# Minibinder design review: D,D-heptose 1,7-bisphosphate phosphatase

The target was D,D-heptose 1,7-bisphosphate phosphatase from Candidatus Woesearchaeota.

Target sequence: MSKAIFLDRDGVINQEVQFVARPEEFHVLDNSILALKLLMGTDYKLIIITNQSGMGYGYYSEEDYQAVTNKMVKIFAEEGIVIDAIYHCPHRYEEKCDCRKPGTGMLDKAKKEFGIDYERSWFVGDKTSDIKAGENIGVKTILVLTGAGGKDGRYDVKPDFVAADFLEAVHFITTPK

Starting binder: QSAYLIARQIFKLLIEEFRRQRRSGQGPISEKTFEALLELYRKFIESFSDSDDDRRRARRARR

Co-folded model of the target and the binder:
Amino acid sequence: MSKAIFLDRDGVINQEVQFVARPEEFHVLDNSILALKLLMGTDYKLIIITNQSGMGYGYYSEEDYQAVTNKMVKIFAEEGIVIDAIYHCPHRYEEKCDCRKPGTGMLDKAKKEFGIDYERSWFVGDKTSDIKAGENIGVKTILVLTGAGGKDGRYDVKPDFVAADFLEAVHFITTPK
Amino acid sequence: QSAYLIARQIFKLLIEEFRRQRRSGQGPISEKTFEALLELYRKFIESFSDSDDDRRRARRARR
Repeated sequence: MSKAIFLDRDGVINQEVQFVARPEEFHVLDNSILALKLLMGTDYKLIIITNQSGMGYGYYSEEDYQAVTNKMVKIFAEEGIVIDAIYHCPHRYEEKCDCRKPGTGMLDKAKKEFGIDYERSWFVGDKTSDIKAGENIGVKTILVLTGAGGKDGRYDVKPDFVAADFLEAVHFITTPK
Repeated sequence: QSAYLIARQIFKLLIEEFRRQRRSGQGPISEKTFEALLELYRKFIESFSDSDDDRRRARRARR
């Protein structure tokens, strides 16, 4: 079984804006590049789990989402970063789908596809919905103070660690006891 | 899962070779070819997000 780091995109990897609808609005955080580069030396699966409800509301299209994702992958490749998978939920909140975080549908697919050992795995997120999703599947959780910094306030959560950013989170994950 | 690990390693090696080629200013592969490779890579890593429900919805929308 494989260990993984599940991570949100917006507010963890890139600057949080209300809706990243175009590549020009997508800005990777410098410390998140450093964090991902450190992870390239580990055996963690790197799996992005992202709510993209702007698609369900019609604020941007599947093609717009793909263009943003293409920019992200290009930036990563230029830095020598290779991730293992991306899962996205395109639904409106009102659709009550099983994939939108804090629902676990995307995480359940990742576990099945990669054979994830949750006891050795982490969820890194900037919102209480991320931490709640991680708690719902029983992974260890880290709240980062970039992006929303837990200020979405929708869920009572107890993250295992609170980090200033993704780089501090990775240092915590990778530091021997 | 073994095929996935092999594909990840292949993409990692290809990306590193293209980075080396761009640093040197010499190599057989154009920027257009590199961008096409990255698009294939993106499609590969996102193929895991598809579900039977999403596929059924896409098919119904086309009909």

All structures and outcomes here were predicted by a model, and none was measured in an assay.

## 1. Position 34

The first swap put leucine in place of the binder's Phe34, a second-helix residue that only grazed the target's Ala77. The variant ranked about level with the starting design, which remained the reference. Leu34 found no lasting contact, so there was probably little packing to lose.

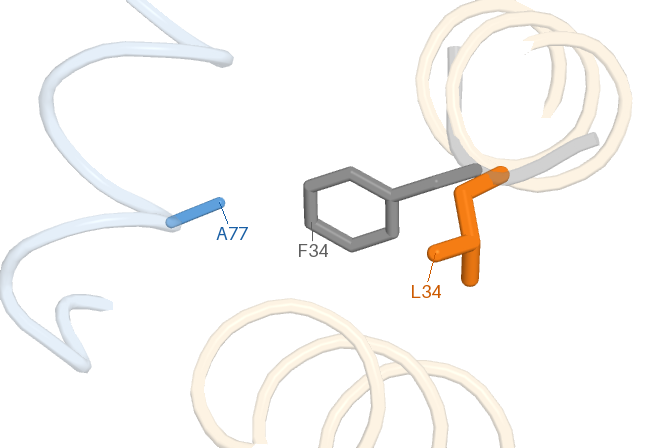
Leucine in place of Phe34 near the target's Ala77, with the old side chain gray, the new one orange and target residues blue. The close-ups each come from a single predicted structure, whose polar contacts are dashed; the description keeps to bonds found in a majority of the models.

## 2. Positions 19 and 42

Proline went in place of the binder's Arg19, and leucine in place of Arg42. From the first helix, Arg19 had hydrogen-bonded to the backbone of the target's Glu78 and touched Gly80. From the second, Arg42 had lain along the target's Gln66, Thr69, Asn70 and Val73, hydrogen-bonding to Asn70.

The pair ranked far worse, with no reliable placement on the target. Neither new side chain can donate a hydrogen bond, and proline tends to break helices, so either swap could have been responsible.

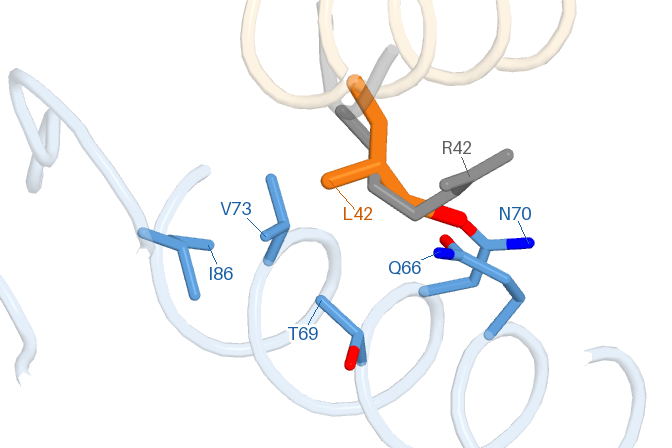
Leucine in place of Arg42, with the target's Gln66, Thr69, Asn70, Val73 and Ile86.

## 3. Positions 46 and 49

This step tried leucine in place of the binder's Glu46 and valine in place of Ser49. Glu46, late in the second helix, had hydrogen-bonded to the target's Tyr65 and rested against it and Ile86. Ser49, in the following loop, had touched the target's Tyr87.

Together the swaps were expected to hurt badly, and the binder's position became uncertain. Losing the bond to Tyr65 was a plausible cause, though not separable from the loop change.

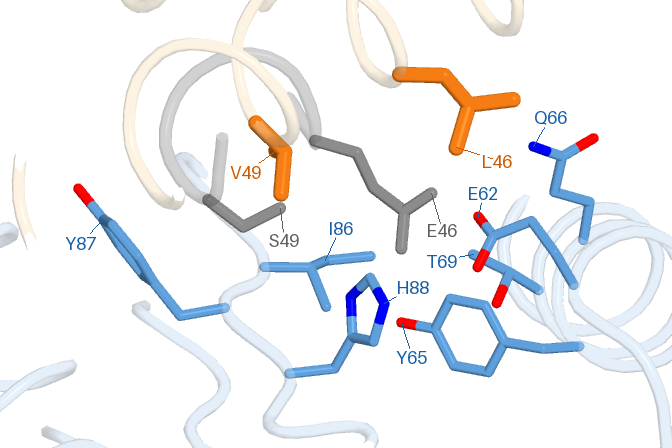
Leucine in place of Glu46 and valine in place of Ser49, overlaid on the earlier pose near the target's Tyr65, Ile86 and Tyr87.

## 4. Positions 51 and 54

The binder's third helix received asparagine in place of Ser51 and glutamate in place of Asp54, both of which had only brushed the target's Lys109. The ranking hardly moved, and the reference stood. Neither new residue held a steady contact, suggesting that these polar side chains mostly faced solvent.

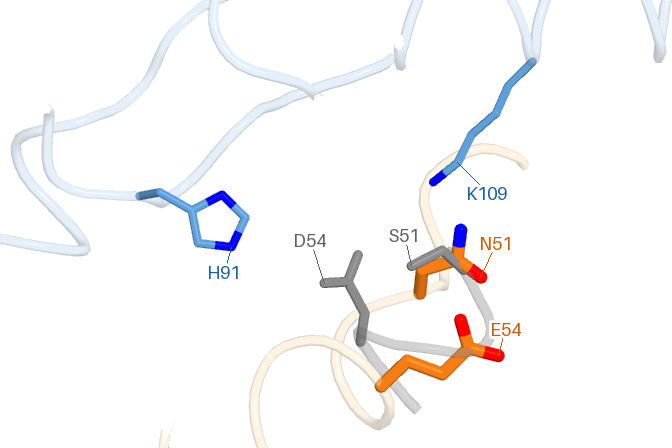
Asparagine in place of Ser51 and glutamate in place of Asp54, with the target's His91 and Lys109.

## 5. Position 5

Isoleucine was tried in place of the binder's Leu5, which made glancing contact with the target's Lys45 from the first helix. The swap was expected to make little difference and was not kept. Ile5 had no consistent target partner, as might be expected of a conservative change at the interface's edge.

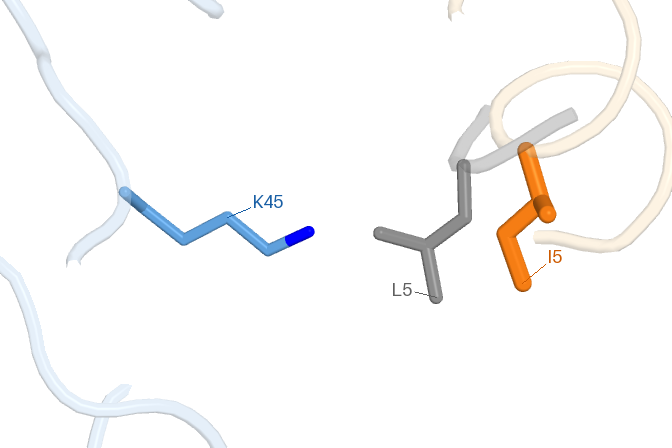
Isoleucine in place of Leu5, near the target's Lys45.

## 6. Positions 38 and 41

The second helix took alanine in place of Leu38 and arginine in place of Tyr41. Leu38 had covered the target's Val73, Lys74 and Ala77. Tyr41 had sat against the target's Val73 and Val82 and hydrogen-bonded to the backbone of Ile83.

This variant ranked far below the reference and could not be docked with confidence. Shrinking one side chain and charging the other probably suited this largely nonpolar patch poorly, though the blame could not be divided.

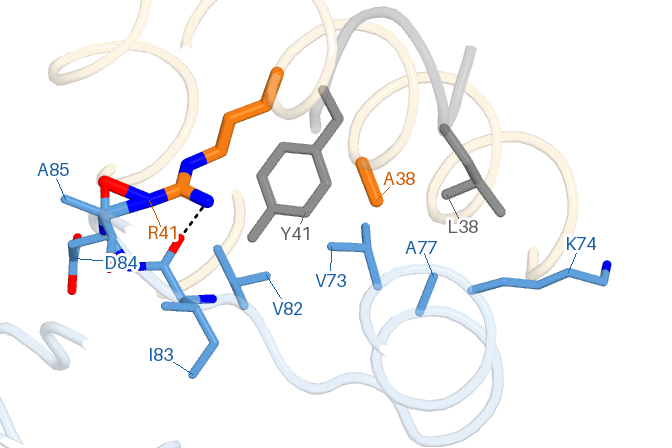
Alanine in place of Leu38 and arginine in place of Tyr41, with the target's Val73, Lys74, Ala77, Val82 and Ile83.

## 7. Positions 4 and 38

Here the binder carried phenylalanine in place of Tyr4 and aspartate in place of Leu38. Tyr4, early in the first helix, had hydrogen-bonded to the side chain and backbone of the target's Asp84 and packed against it and Phe114. Leu38 had rested on the target's Val73, Lys74 and Ala77.

The combination was expected to hurt greatly, and no dependable pose emerged. Burying a carboxylate beside Val73 would likely be costly, but the missing tyrosine hydroxyl may also have contributed.

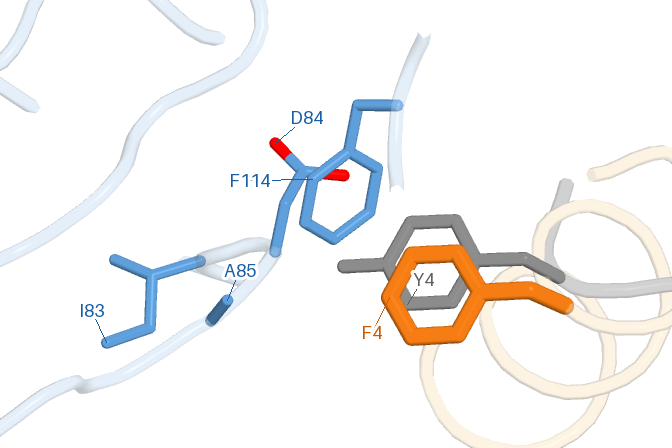
Phenylalanine in place of Tyr4, overlaid on the earlier pose near the target's Asp84 and Phe114.

## 8. Positions 46 and 57

Isoleucine went in place of both Glu46, the binder's hydrogen-bond partner for the target's Tyr65, and Arg57, a third-helix residue that skimmed the target's His91. The result ranked worse, and its placement was unreliable. Glu46 had more contact to lose and was the likelier cause, although neither swap was isolated.

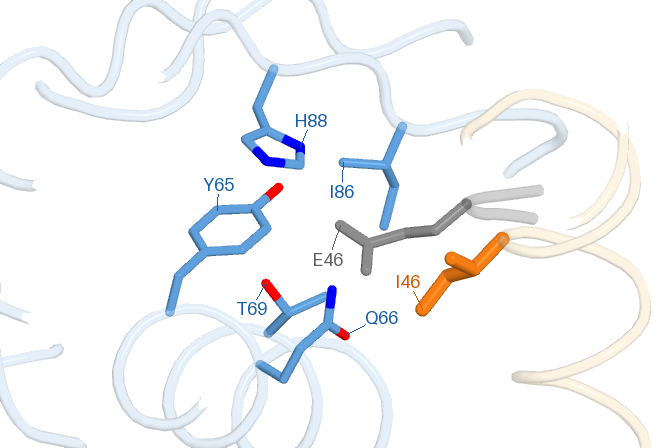
Isoleucine in place of Glu46, with the target's Tyr65, Ile86 and His88.

## 9. Position 45

This step put glycine in place of the binder's Ile45. That second-helix residue had packed against the target's Ile83, Asp84 and Ile86 and formed a backbone-to-backbone hydrogen bond with Ile86, on a target strand.

The swap ranked worse and left the pose in doubt. Glycine can still make backbone bonds, so the loss more likely came from absent side-chain packing or a looser helix end.

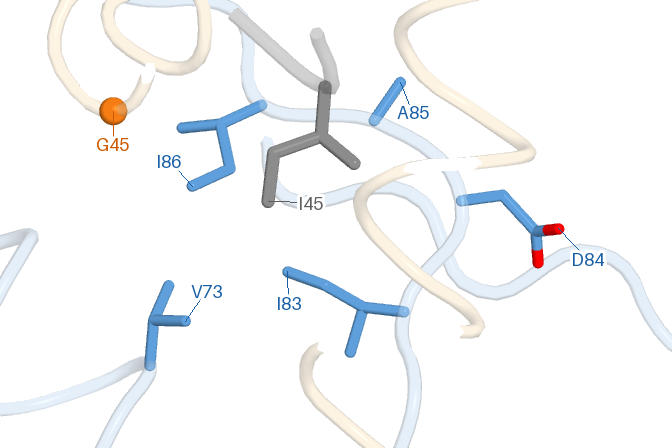
Glycine in place of Ile45, overlaid on the earlier pose near the target's Ile83, Asp84 and Ile86.

## 10. Positions 4 and 38

The binder received arginine in place of Tyr4 and valine in place of Leu38. Tyr4 had engaged the target's Asp84 and Phe114, while Leu38 had covered Val73, Lys74 and Ala77.

The pair ranked better and became the reference. Arg4 kept contact with the target's Phe114 and formed a salt bridge with Glu113, giving up the bonds to Asp84. Val38 still touched the target's Val73 and Lys74 but not Ala77, and the binder's Phe34 now packed against the target's Glu78. The new charge pair or a closer-fitting helix could explain the gain, and neither swap could be credited alone.

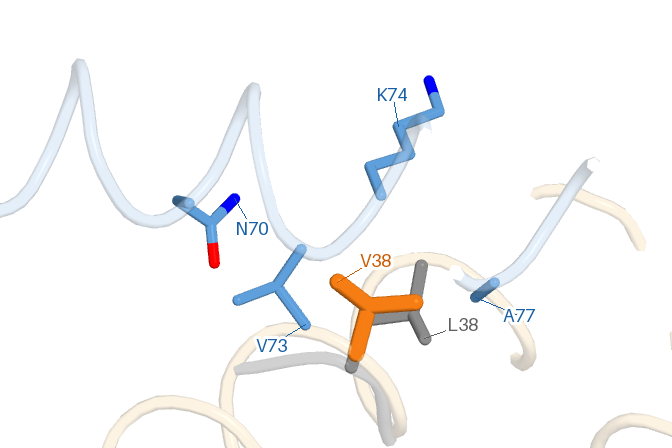
Valine in place of Leu38, with the target's Asn70, Val73, Lys74 and Ala77.

## 11. Positions 5 and 45

Valine was introduced in place of the binder's Leu5, and tyrosine in place of Ile45. Leu5 had scarcely reached the target's Lys45, whereas Ile45 had nestled against its Ile83, Asp84 and Ile86.

Against the new reference this ranked far worse, with no trustworthy pose. Position 5 had tolerated a swap before, so suspicion fell on the tyrosine, which may have been too bulky so close to the target's backbone.

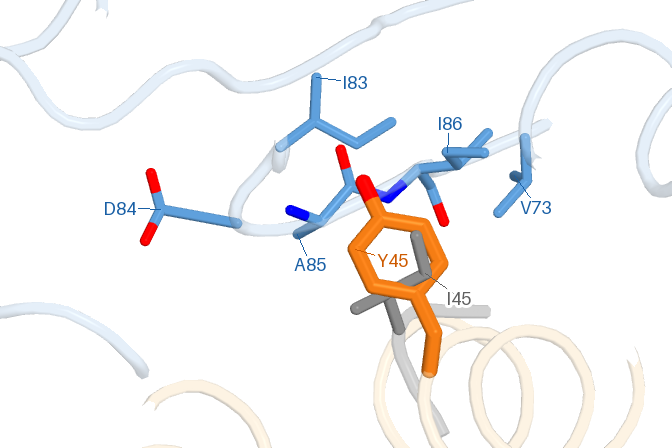
Tyrosine in place of Ile45, with the target's Val73, Ile83, Asp84 and Ile86.

## 12. Positions 19 and 45

Tyrosine went in place of both Arg19 and Ile45 of the binder. In the reference, Arg19 had bonded to the backbone of the target's Glu78 and touched Glu79 and Gly80, while Ile45 had held the stretch around Ile86.

The swaps were expected to hurt severely, and again the model could not settle the binder. Tyr45 was common to this step and the previous one, which supported the crowding explanation, but losing Arg19 could also have mattered.

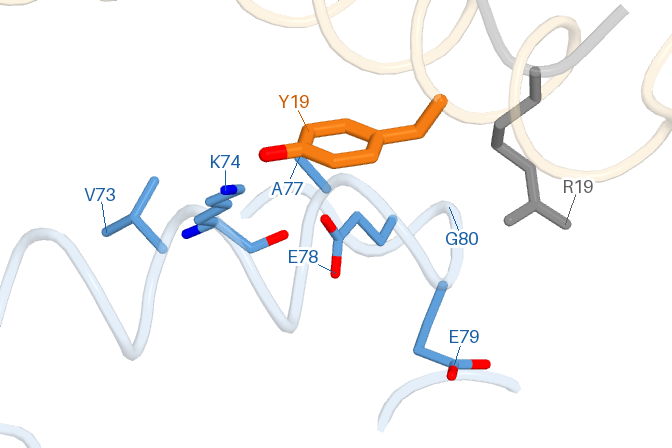
Tyrosine in place of Arg19, overlaid on the earlier pose near the target's Glu78, Glu79 and Gly80.

## 13. Position 46

Leucine in place of the binder's Glu46 was now tried alone. The glutamate had hydrogen-bonded to the target's Tyr65 and packed against it and Ile86.

It ranked worse. Leu46 kept Ile86 but lost Tyr65 entirely. Elsewhere, the binder's Arg8 moved its salt bridge from the target's Asp84 to Glu113, while the binder's Arg4 and Arg42 stopped packing on the target's Glu113 and Gln66, respectively. Nonpolar contact apparently could not replace a carboxylate paired with the tyrosine hydroxyl.

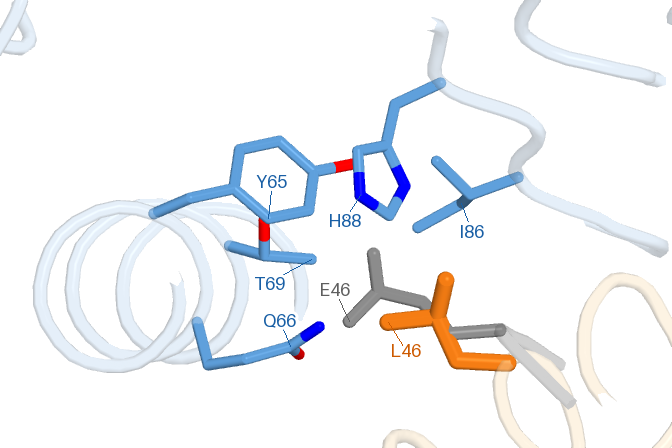
Leucine in place of Glu46, with the target's Tyr65, Gln66 and Ile86.

## 14. Positions 22 and 46

The binder took isoleucine in place of Arg22, a first-helix residue now only lightly touching the target's Glu78, and arginine in place of Glu46, the partner of the target's Tyr65. The ranking fell far below the reference, and the pose was uncertain. Arginine's side chain is a poor hydrogen-bond acceptor, which fitted the earlier losses at position 46, though removing a positive charge near Glu78 may have added to the damage.

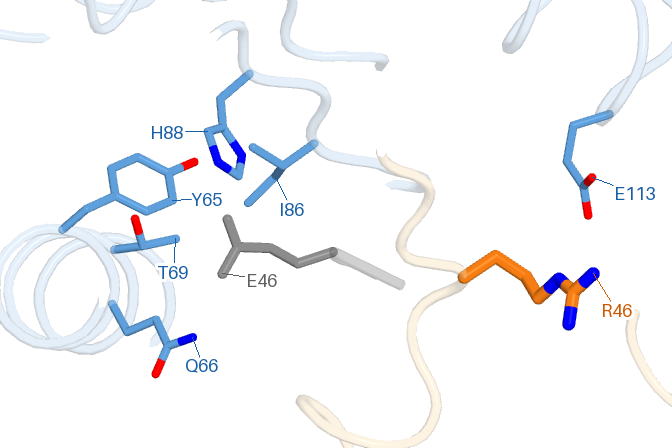
Arginine in place of Glu46, overlaid on the earlier pose near the target's Tyr65, Ile86 and His88.

## 15. Positions 35 and 39

The second helix received aspartate in place of Glu35, which had a salt bridge to the target's Lys74, and threonine in place of Glu39, which just reached the target's Asn70. The variant ranked about the same and was not adopted. Asp35 preserved the salt bridge, and Thr39 hydrogen-bonded to Asn70. That added bond brought no net gain, perhaps because it competed with water.

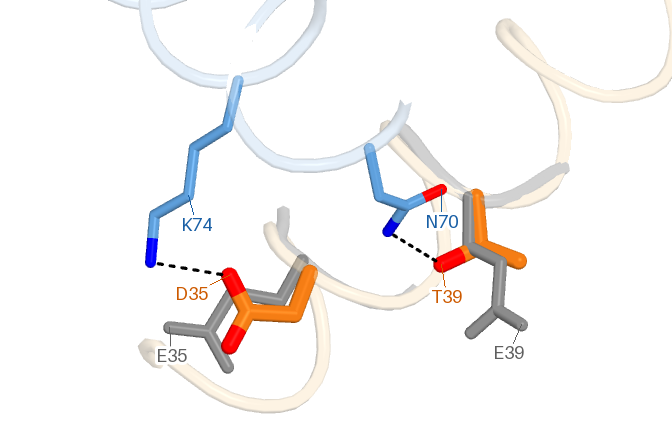
Aspartate in place of Glu35 and threonine in place of Glu39, with the target's Asn70 and Lys74.

## 16. Position 19

The only swap was glutamine in place of the binder's Arg19, which had bonded to the backbone of the target's Glu78 and lain against Glu79 and Gly80.

This was expected to hurt. Gln19 hydrogen-bonded to the backbone of the target's Ala77 and Glu78 and packed on Glu78, but no longer reached Glu79 or Gly80. Hydrogen bonding alone seemed insufficient: arginine's length and positive charge probably suited this acidic helix end better.

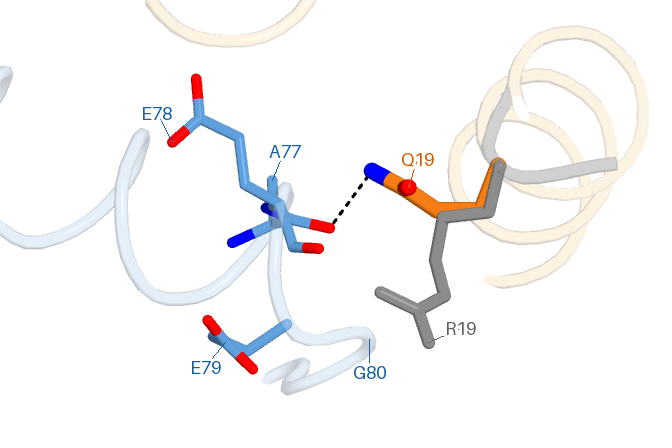
Glutamine in place of Arg19, with the target's Ala77, Glu78, Glu79 and Gly80.

## 17. Positions 19 and 49

Phenylalanine went in place of the binder's Arg19, and leucine in place of Ser49. Arg19 had engaged the target's Glu78, Glu79 and Gly80. In the reference, Ser49 had touched the target's Tyr87 and hydrogen-bonded to His88 and, through its own backbone, to Lys109.

The pair ranked far worse, and the binder shifted. Phe19 rested on the target's Ala77 and Gly80 without a hydrogen bond, and Leu49 merely grazed Lys109. The binder's Arg42 lost its bond to the target's Asn70, and its Arg8 again swung from Asp84 to Glu113. Removing polar anchors at separate sites probably let the interface slip.

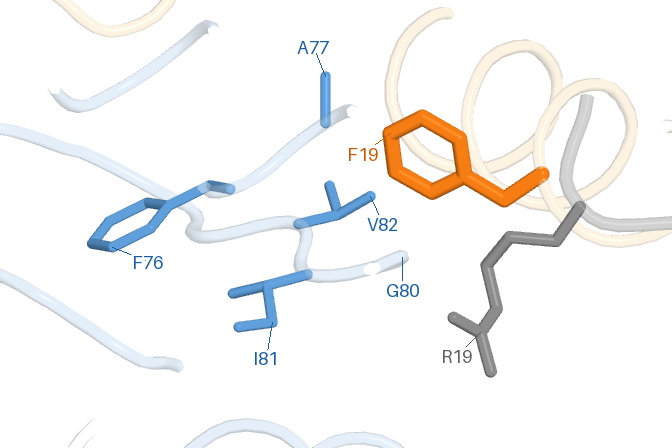
Phenylalanine in place of Arg19, with the old binder overlaid on the new pose near the target's Ala77 and Gly80.

## 18. Position 15

This step put valine in place of the binder's Ile15, a first-helix residue that rested on the target's Ala77.

The variant ranked better and became the reference. Val15 kept the Ala77 contact, and the binder's Phe11 joined it there. The binder's Glu39 gained packing on the target's Asn70, while its Arg8 lost packing on Asp84 but kept the salt bridge. The smaller side chain may have let the helices settle closer.

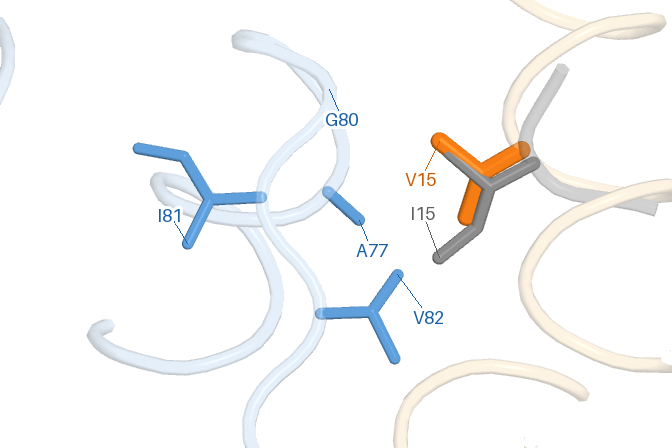
Valine in place of Ile15, with the target's Ala77, Gly80, Ile81 and Val82.

## The resulting design

The best design carried arginine in place of Tyr4, valine in place of Ile15 and valine in place of Leu38. It ranked far better than the start, with a confidently predicted interface.

Final binder: QSARLIARQIFKLLVEEFRRQRRSGQGPISEKTFEALVELYRKFIESFSDSDDDRRRARRARR

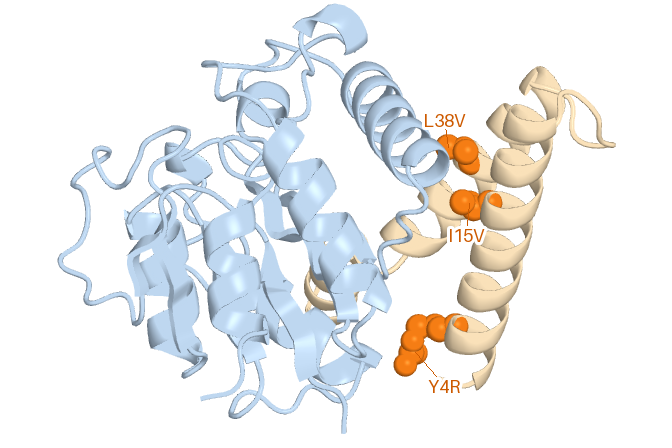
The final complex, with the target pale blue, the binder pale orange and the side chains that differ from the start as orange spheres.

## What the predictions favored

The predictions favored a nonpolar center over the target's Val73, Ala77, Val82 and Ile86. Compact valines suited binder positions 15 and 38, beside the rings of Phe11, Phe34 and Tyr41, and isoleucine suited position 45. The binder's Phe48 covered the target's Tyr87 and Phe114, but was never varied.

Around that center, they favored specific polar partners. Single swaps gave the clearest support to the binder's Arg19, at the target's Glu78 to Gly80, and its Glu46, at the target's Tyr65. Support was less direct for the binder's Arg4, Arg42 and Ser49, which met the target's Glu113, Asn70 and His88, respectively. Either acidic residue at binder position 35 paired with the target's Lys74, while positions 5, 51 and 54 tolerated conservative swaps.

The changes to avoid were glycine at binder position 45 and giving up Arg19 or Glu46. Tyrosine at 45, alanine or aspartate at 38, arginine at 41, and nonpolar residues at 42 or 49 were also expected to hurt, though each was seen only alongside another swap.